Designing a minibinder against ribosomal RNA large subunit methyltransferase H

The binder covered a surface where helices lay beside an extended loop, presenting aromatic and aliphatic side chains bordered by polar and charged ones. This surface belonged to ribosomal RNA large subunit methyltransferase H from Cyanobacteriota, and the binder was a helical protein of 87 residues. All structures and binding outcomes here came from computation, with nothing measured.

Target sequence: MQGVKARIIAVGKIKKKWIAAGVNEYLKRLPRMEIQEIKDTGKEKEAEKILAMLKQYDNLIVLSEDGEMFDSIELSQLLNQEMAQDVVFAIGGQDGVSETLKQSARRVLSLSRLTFPHELARLILVEQIYRAQTIINHQSYHR

Starting binder: EEEENETEEEREDREFRRKMGEIIMTEMIRLLFEQGKLSGNVDENIDEFVKEFFKQFGGYDKDSPKDVKKVKKLVKKQLKEVLEELQ

The predicted pose of the binder on its target:
Amino acid sequence: MQGVKARIIAVGKIKKKWIAAGVNEYLKRLPRMEIQEIKDTGKEKEAEKILAMLKQYDNLIVLSEDGEMFDSIELSQLLNQEMAQDVVFAIGGQDGVSETLKQSARRVLSLSRLTFPHELARLILVEQIYRAQTIINHQSYHR
Amino acid sequence: EEEENETEEEREDREFRRKMGEIIMTEMIRLLFEQGKLSGNVDENIDEFVKEFFKQFGGYDKDSPKDVKKVKKLVKKQLKEVLEELQ
Repeated sequence: MQGVKARIIAVGKIKKKWIAAGVNEYLKRLPRMEIQEIKDTGKEKEAEKILAMLKQYDNLIVLSEDGEMFDSIELSQLLNQEMAQDVVFAIGGQDGVSETLKQSARRVLSLSRLTFPHELARLILVEQIYRAQTIINHQSYHR
Repeated sequence: EEEENETEEEREDREFRRKMGEIIMTEMIRLLFEQGKLSGNVDENIDEFVKEFFKQFGGYDKDSPKDVKKVKKLVKKQLKEVLEELQ
């Protein structure tokens, strides 16, 4: 099965049902994506857990408000082909991510300059990954 | 031709993305208003959300004057509906 391959490690549970439903709808269209939830234990312990979940060659991308902005084409290039096969996205909890996690990341990216609850950031991330998949699969589709 | 087949699938995908983007944008507006981060004046918020819509959500062409007008009308409608709901 073709499609972008990546993992999302996200802190906490999705409490709002419509967010969970939206994430599930996008995941149906992203057969090679996985989301792994970890317990909300504070950003330093979360960083330790996330780093322990990485494999040797995983490319860690941390989502943080102070990260670099990106567009759908940049994301598609990141996820495309051999260089991006082991991409792992990390989404922090209510208190964000620690500096330790950011310093370990290959990239620190921002979804938007608007401040989102962490649950909504997860939905927006899967939407952005889906958009990147359509670009990769049908290069003329995205304008 | 292959372009025609991809156009039908692309159209269905575009419609899915438009629908999901509209839902997400509406809920973003609601959440930011509940957090006290939005003005109650629709006109003051429109331009920022139109920019954010094009940046975050597909299905519309930011370089098409027709699509810009559609998105602006859509964002304005969503802002008004959220403000009316919360009053």

Each variant was built on, and compared with, the best design up to that point, called the parent. Changes always refer to the binder.

1. The combination F16Y, R17A, E27W and Q56L was predicted to be damaging. In the parent, the first helix set Phe16 against the target's Tyr26, Arg29 and Tyr130, Arg17 against its Tyr130, and Glu27 against its Trp18. Gln56, in the second helix, hydrogen-bonded to the target's Leu111 and Gln128. The variant could not be placed reliably, so no single change could be blamed.

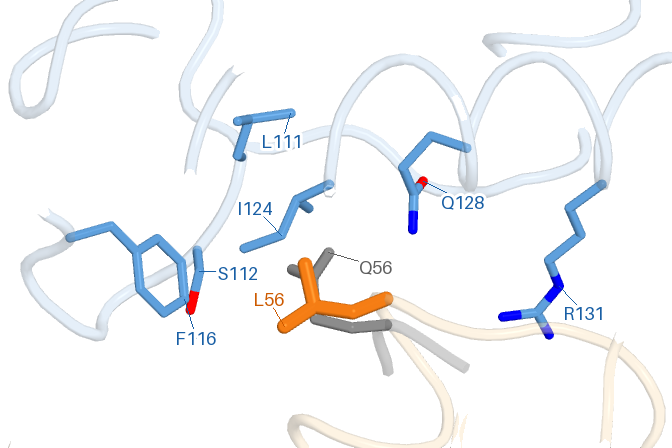
Q56L near the target's Leu111, Gln128 and Arg131, with the old side chain gray, the new one orange and target residues blue. Each close-up shows one of several predicted models, with close polar atoms joined by dashes; the text follows the consensus of the predictions, so the two can differ.

2. M28I was predicted to be tolerated. Met28, in the first helix, had reached the target's Leu114, Phe116 and Leu120, whereas the shorter, branched isoleucine met only Phe116. A smaller hydrophobic contact apparently sufficed, but with no gain the parent stayed.

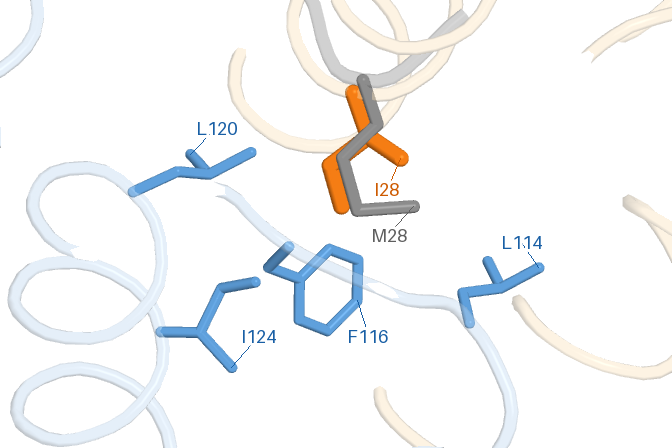
M28I beside the target's Leu114, Phe116, Leu120 and Ile124.

3. With E27H and D61L, computed binding went down. Glu27 had rested on the target's Trp18, while Asp61, in a binder loop, had no lasting contact. The variant's position on the target was too uncertain to reveal a cause.

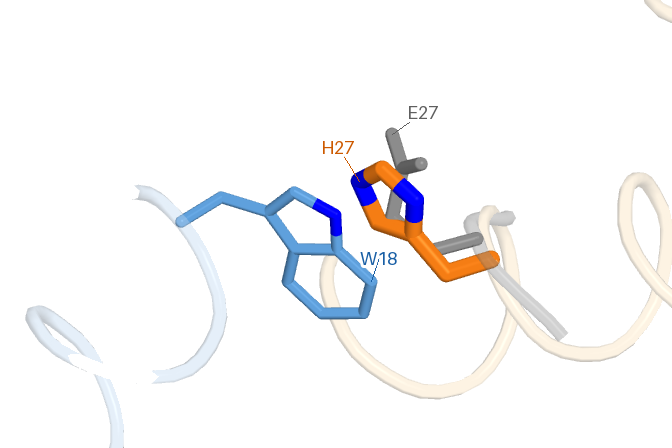
E27H next to the target's Trp18.

4. E27Q left predicted affinity about level, and the parent was retained. Glutamine lay against the target's Trp18 just as glutamate had, suggesting that this contact depended more on the side chain's shape than on its charge.

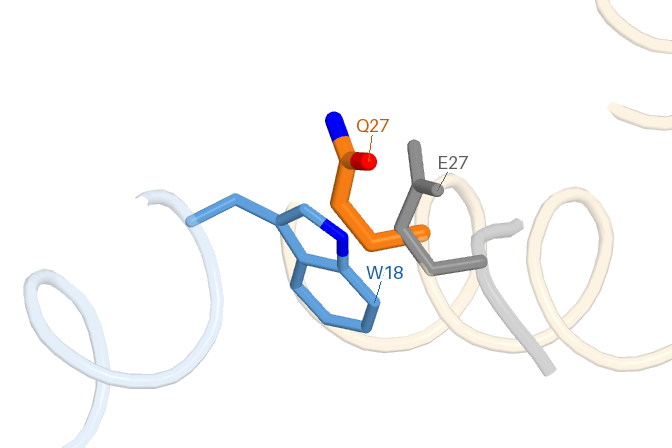
E27Q next to the target's Trp18.

5. E15K with I23Q was favored by the calculation and became the parent. Both sat in the first helix. Position 15 stayed off the target, but Gln23 reached the target's Trp18, which Ile23 had not done consistently. The binder's Ile24 also gained the target's Ile124, while Met28 lost its Leu120. Glutamine's longer reach toward the indole ring may have helped, though the charge reversal at 15 could also have contributed.

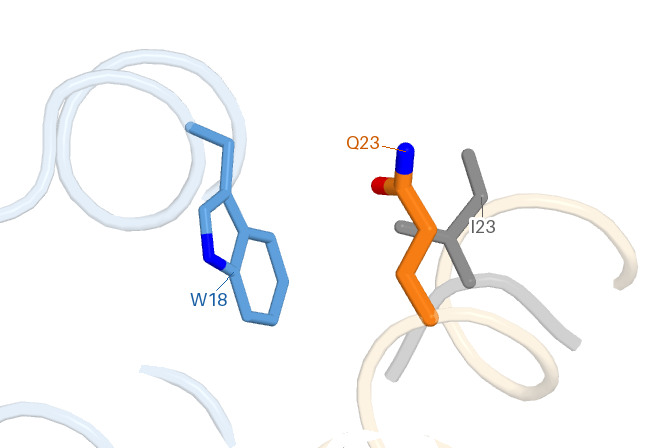
I23Q alongside the target's Trp18.

6. After L32G, Q56I, Q78I and E84K, predicted affinity rose, and all were carried forward. Gly32 gave up leucine's contact with the target's Leu114. Ile56 could not make glutamine's side-chain hydrogen bond to the target's Leu111, but its backbone bonded to the target's Gln128 and now Arg131. Positions 78 and 84, in the third helix, stayed clear of the interface. The binder's Met20 gained the target's Leu123, while Phe49 and Glu52 lost its Leu114. The helices may have settled differently, but the credit could not be divided.

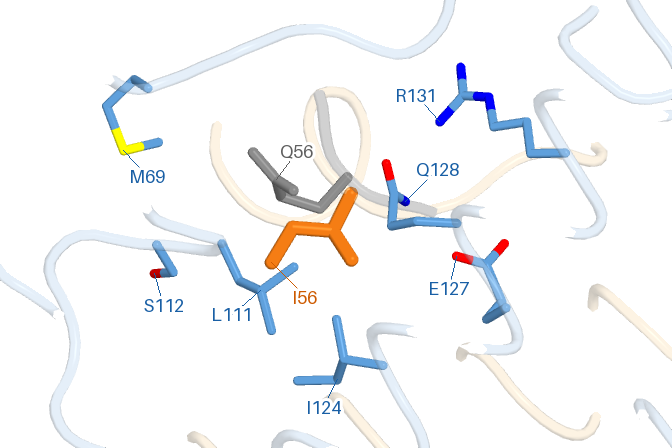
Q56I among the target's Leu111, Gln128 and Arg131.

7. F49Q was predicted to bind far more tightly and became the parent. Neither side chain at this second-helix position held a contact with the target, and a salt bridge from the binder's Glu27 to the target's Lys16 disappeared. The contacts did not explain the gain. One possibility was that a polar residue better suited a position no longer lying against the target's Leu114.

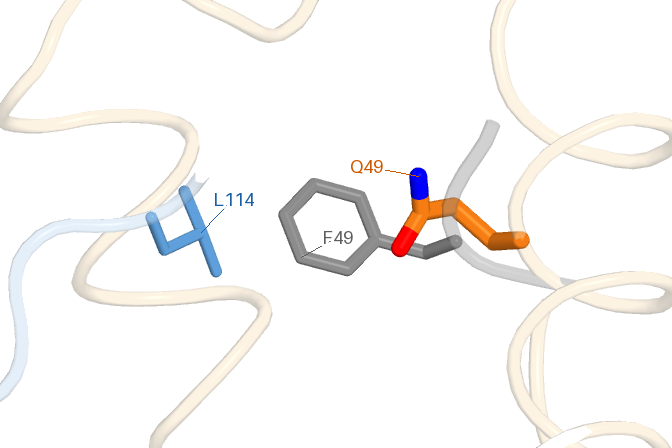
F49Q with the target's Leu114.

8. Q23E, M28F, L31K and E52H together sent computed binding sharply down. Glu23 still met the target's Trp18, Phe28 added its Leu120, and His52 reached its Leu114. However, Lys31 kept only the target's Pro117, where leucine had also covered Phe116, and the binder's Gln35 lost its hydrogen bond to the target's Thr115. A charge on this hydrophobic patch, or crowding by phenylalanine, may have outweighed the added contacts.

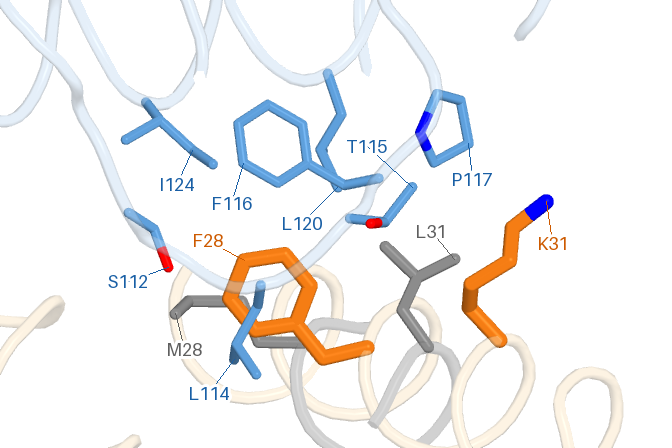
M28F and L31K against the target's Leu114, Phe116, Pro117 and Leu120.

9. F53Y, I56L and K62P were predicted to be advantageous, and this variant became the parent. Tyr53, in the second helix, only grazed the target's Arg131, and Pro62, in a loop, made no lasting contact. Leu56 preserved the backbone hydrogen bonds to the target's Gln128 and Arg131. With so little new at the interface, the gain may have reflected leucine's greater preference for helices or a loop stiffened by proline. Leu56 had also appeared in variant 1, a reminder that a group's outcome need not apply to each member.

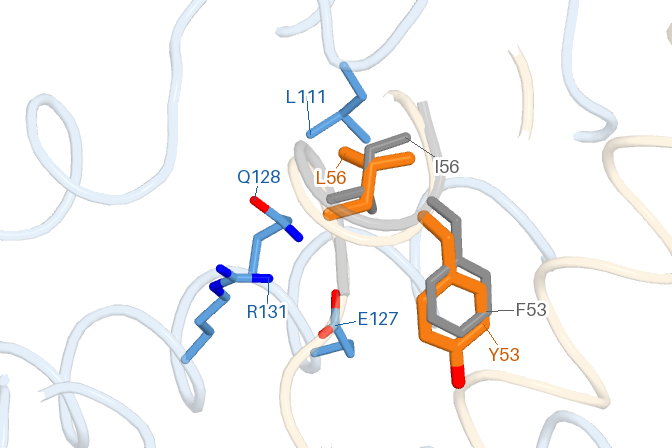
I56L and F53Y near the target's Glu127, Gln128 and Arg131.

10. The calculation strongly disfavored E3Q, D13E, G32L and F57P. Position 3 stayed off the target. Glu13 kept aspartate's salt bridge to the target's Arg29 and hydrogen bond to its Tyr130, but no longer lay against that ring. Leu32 regained the target's Leu114. Pro57, in the loop after the second helix, touched the target's Glu127 and Tyr141 but lost the backbone bond to its Arg131. The binder shifted on the target, perhaps because proline constrained that loop, and the parent stayed.

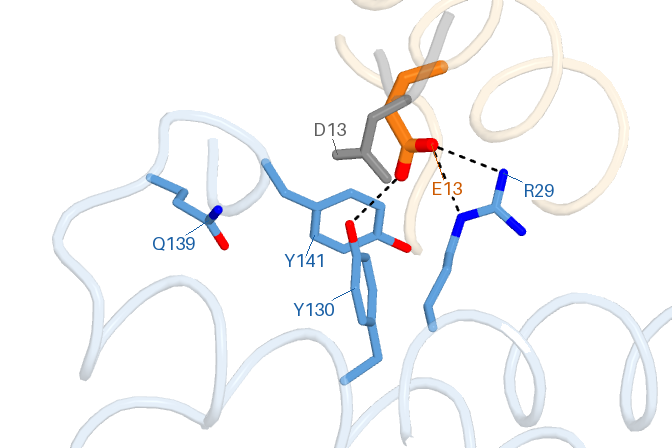
D13E facing the target's Arg29 and Tyr130.

11. Predicted affinity fell with Q35K. Near the end of the first helix, Gln35 had nestled against the target's Thr115 and hydrogen-bonded to its backbone, whereas lysine merely brushed it. The binder's Glu27 gained the target's Lys16 and Leu120, without making up the difference. Since this change came alone, it offered good evidence that the neutral amide suited this loop.

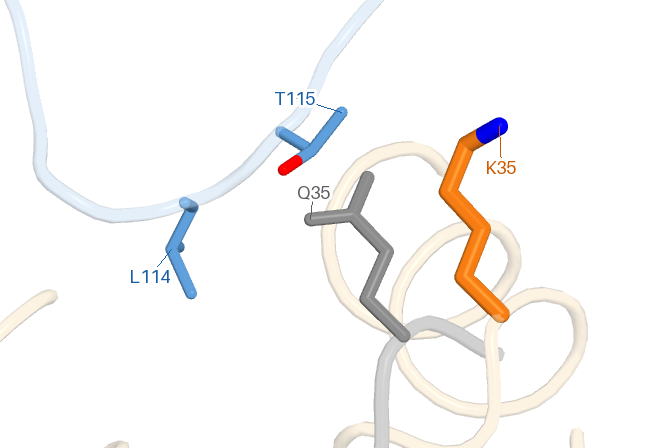
Q35K beside the target's Leu114 and Thr115.

12. The variant with I24L, M28L, Q35E and G58A was predicted to bind much more weakly. Leu24 kept the target's Leu123, Ile124 and Glu127, and Ala58, like glycine, scarcely reached the target. Leu28 retained the target's Phe116 but lost its Leu114 and Ile124. Glu35 still hydrogen-bonded to the target's Thr115 but no longer rested against it. Looser packing was a plausible cause, although a similar loss at 28 had been tolerated in variant 2.

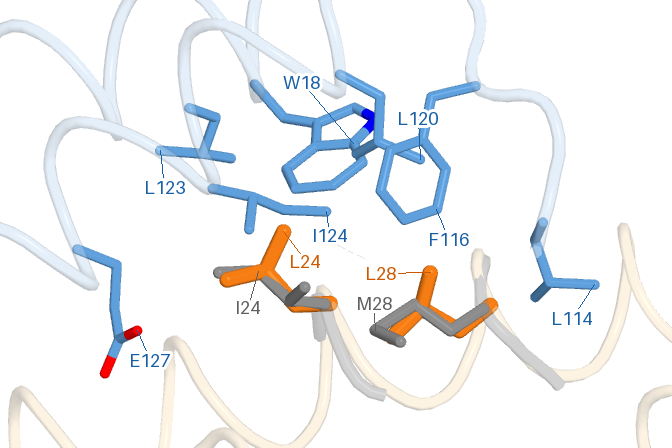
I24L and M28L over the target's Leu114, Phe116, Leu123, Ile124 and Glu127.

13. R17L, M20V, L31M and D61Y were predicted to be highly damaging. Leu17 added the target's Tyr26 and Met31 added its Leu120, while Tyr61 lost a faint contact with its Tyr141. Met20 had spanned the target's Trp18, Gly22, Tyr26 and Leu123, but the shorter valine reached only Tyr26 and Leu123. The binder's Phe54 also lost its backbone bond to the target's Arg131. Underfilling the space around position 20 may have contributed.

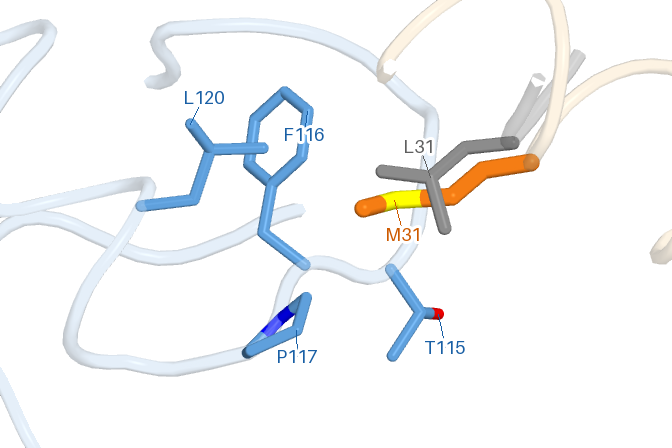
L31M near the target's Phe116, Pro117 and Leu120.

14. With E2Y, M20R, Q23L and Q35T, predicted affinity fell steeply. Position 2 stayed off the target. Arg20 brought a charge to a largely nonpolar site and kept only the target's Tyr26. Leu23 hardly reached the target's Trp18, and the short Thr35 lost its Thr115 altogether. New contacts from the binder's second helix to the target's Ser112 and Met69 apparently could not offset these losses.

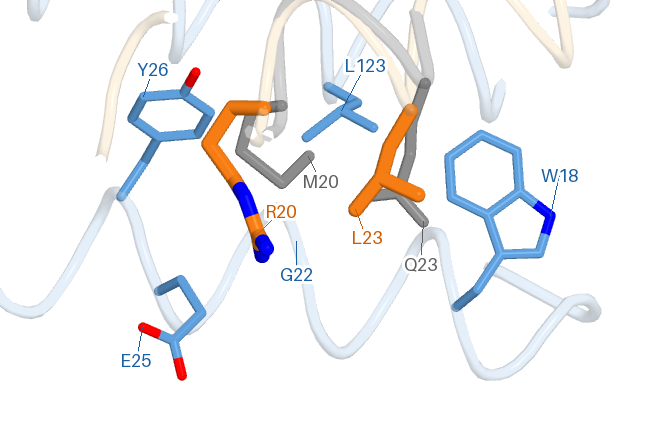
M20R and Q23L opposite the target's Trp18, Gly22, Tyr26 and Leu123.

15. F16L, R18I, Q23F and D61N were disfavored by the calculation. Leu16 met the target's Glu25, Tyr26 and Arg29 as phenylalanine had, and Phe23 still lay on its Trp18. The binder's position 18 made no lasting contact, and Asn61 lost only a glancing one with the target's Tyr141. These nearly unchanged contacts left the outcome unexplained.

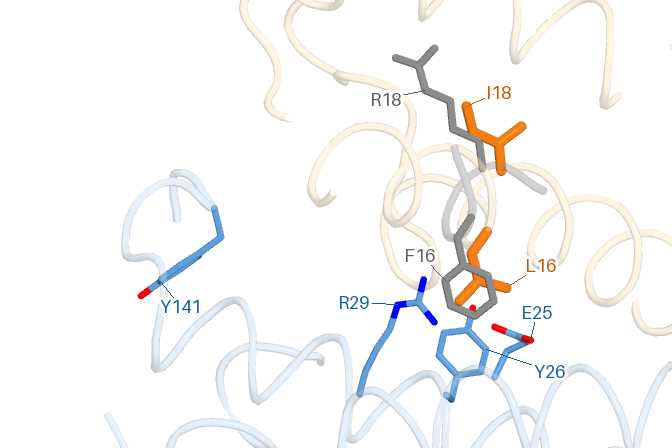
F16L against the target's Glu25, Tyr26 and Arg29.

16. E3H and E52A left computed binding about the same, so the parent stayed. Position 3, near the binder's amino terminus, remained off the target, and Ala52 gave up only a marginal contact with the target's Ser112. Neither glutamate seemed important in this parent.

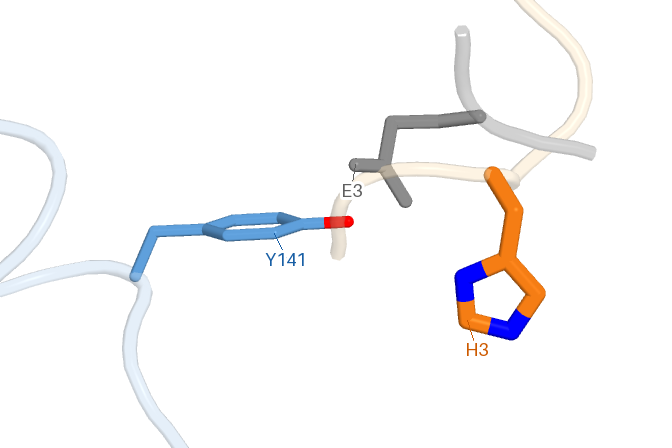
E3H with the target's Tyr141.

The best design was variant 9, which carried E15K, I23Q, L32G, F49Q, F53Y, Q56L, K62P, Q78I and E84K. It was predicted to bind far more tightly than the starting binder, with a confidently modelled interface.

Final binder: EEEENETEEEREDRKFRRKMGEQIMTEMIRLGFEQGKLSGNVDENIDEQVKEYFKLFGGYDPDSPKDVKKVKKLVKKILKEVLKELQ

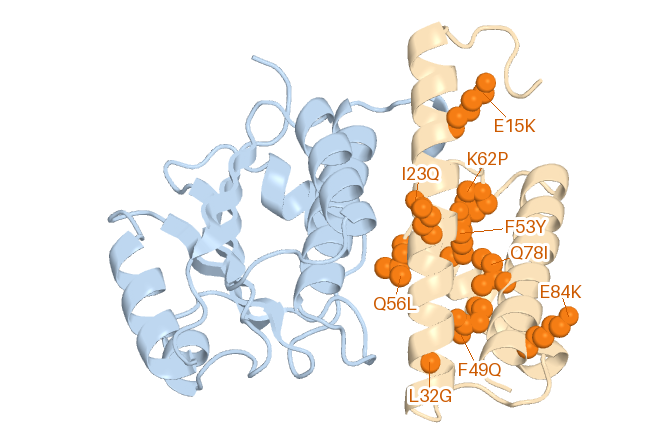
The final complex, with the target pale blue, the binder pale orange and the side chains that differ from the start as orange spheres.

The predictions favored a binder whose first helix laid hydrophobic side chains along the target: Phe16 by the target's Tyr26, a long Met20 between its Trp18 and Leu123, Ile24 on its Leu123 and Ile124, and Met28 and Leu31 on its loop around Phe116. Polar residues flanked this strip, with Asp13 engaging the target's Arg29 and Tyr130, Gln23 and Glu27 resting on its Trp18, and Gln35 bonding to its Thr115 backbone. The binder's residues 54 to 57 supplied backbone hydrogen bonds to the target's Ser72, Gln128 and Arg131, and position 56 could be aliphatic.

Among single changes, the calculation strongly favored glutamine over phenylalanine at binder position 49, tolerated isoleucine at 28 and glutamine at 27, and disfavored lysine at 35. The predictions also argued against a short or charged residue at 20, lysine at 31 and proline at 57, though less firmly, because each came with other changes.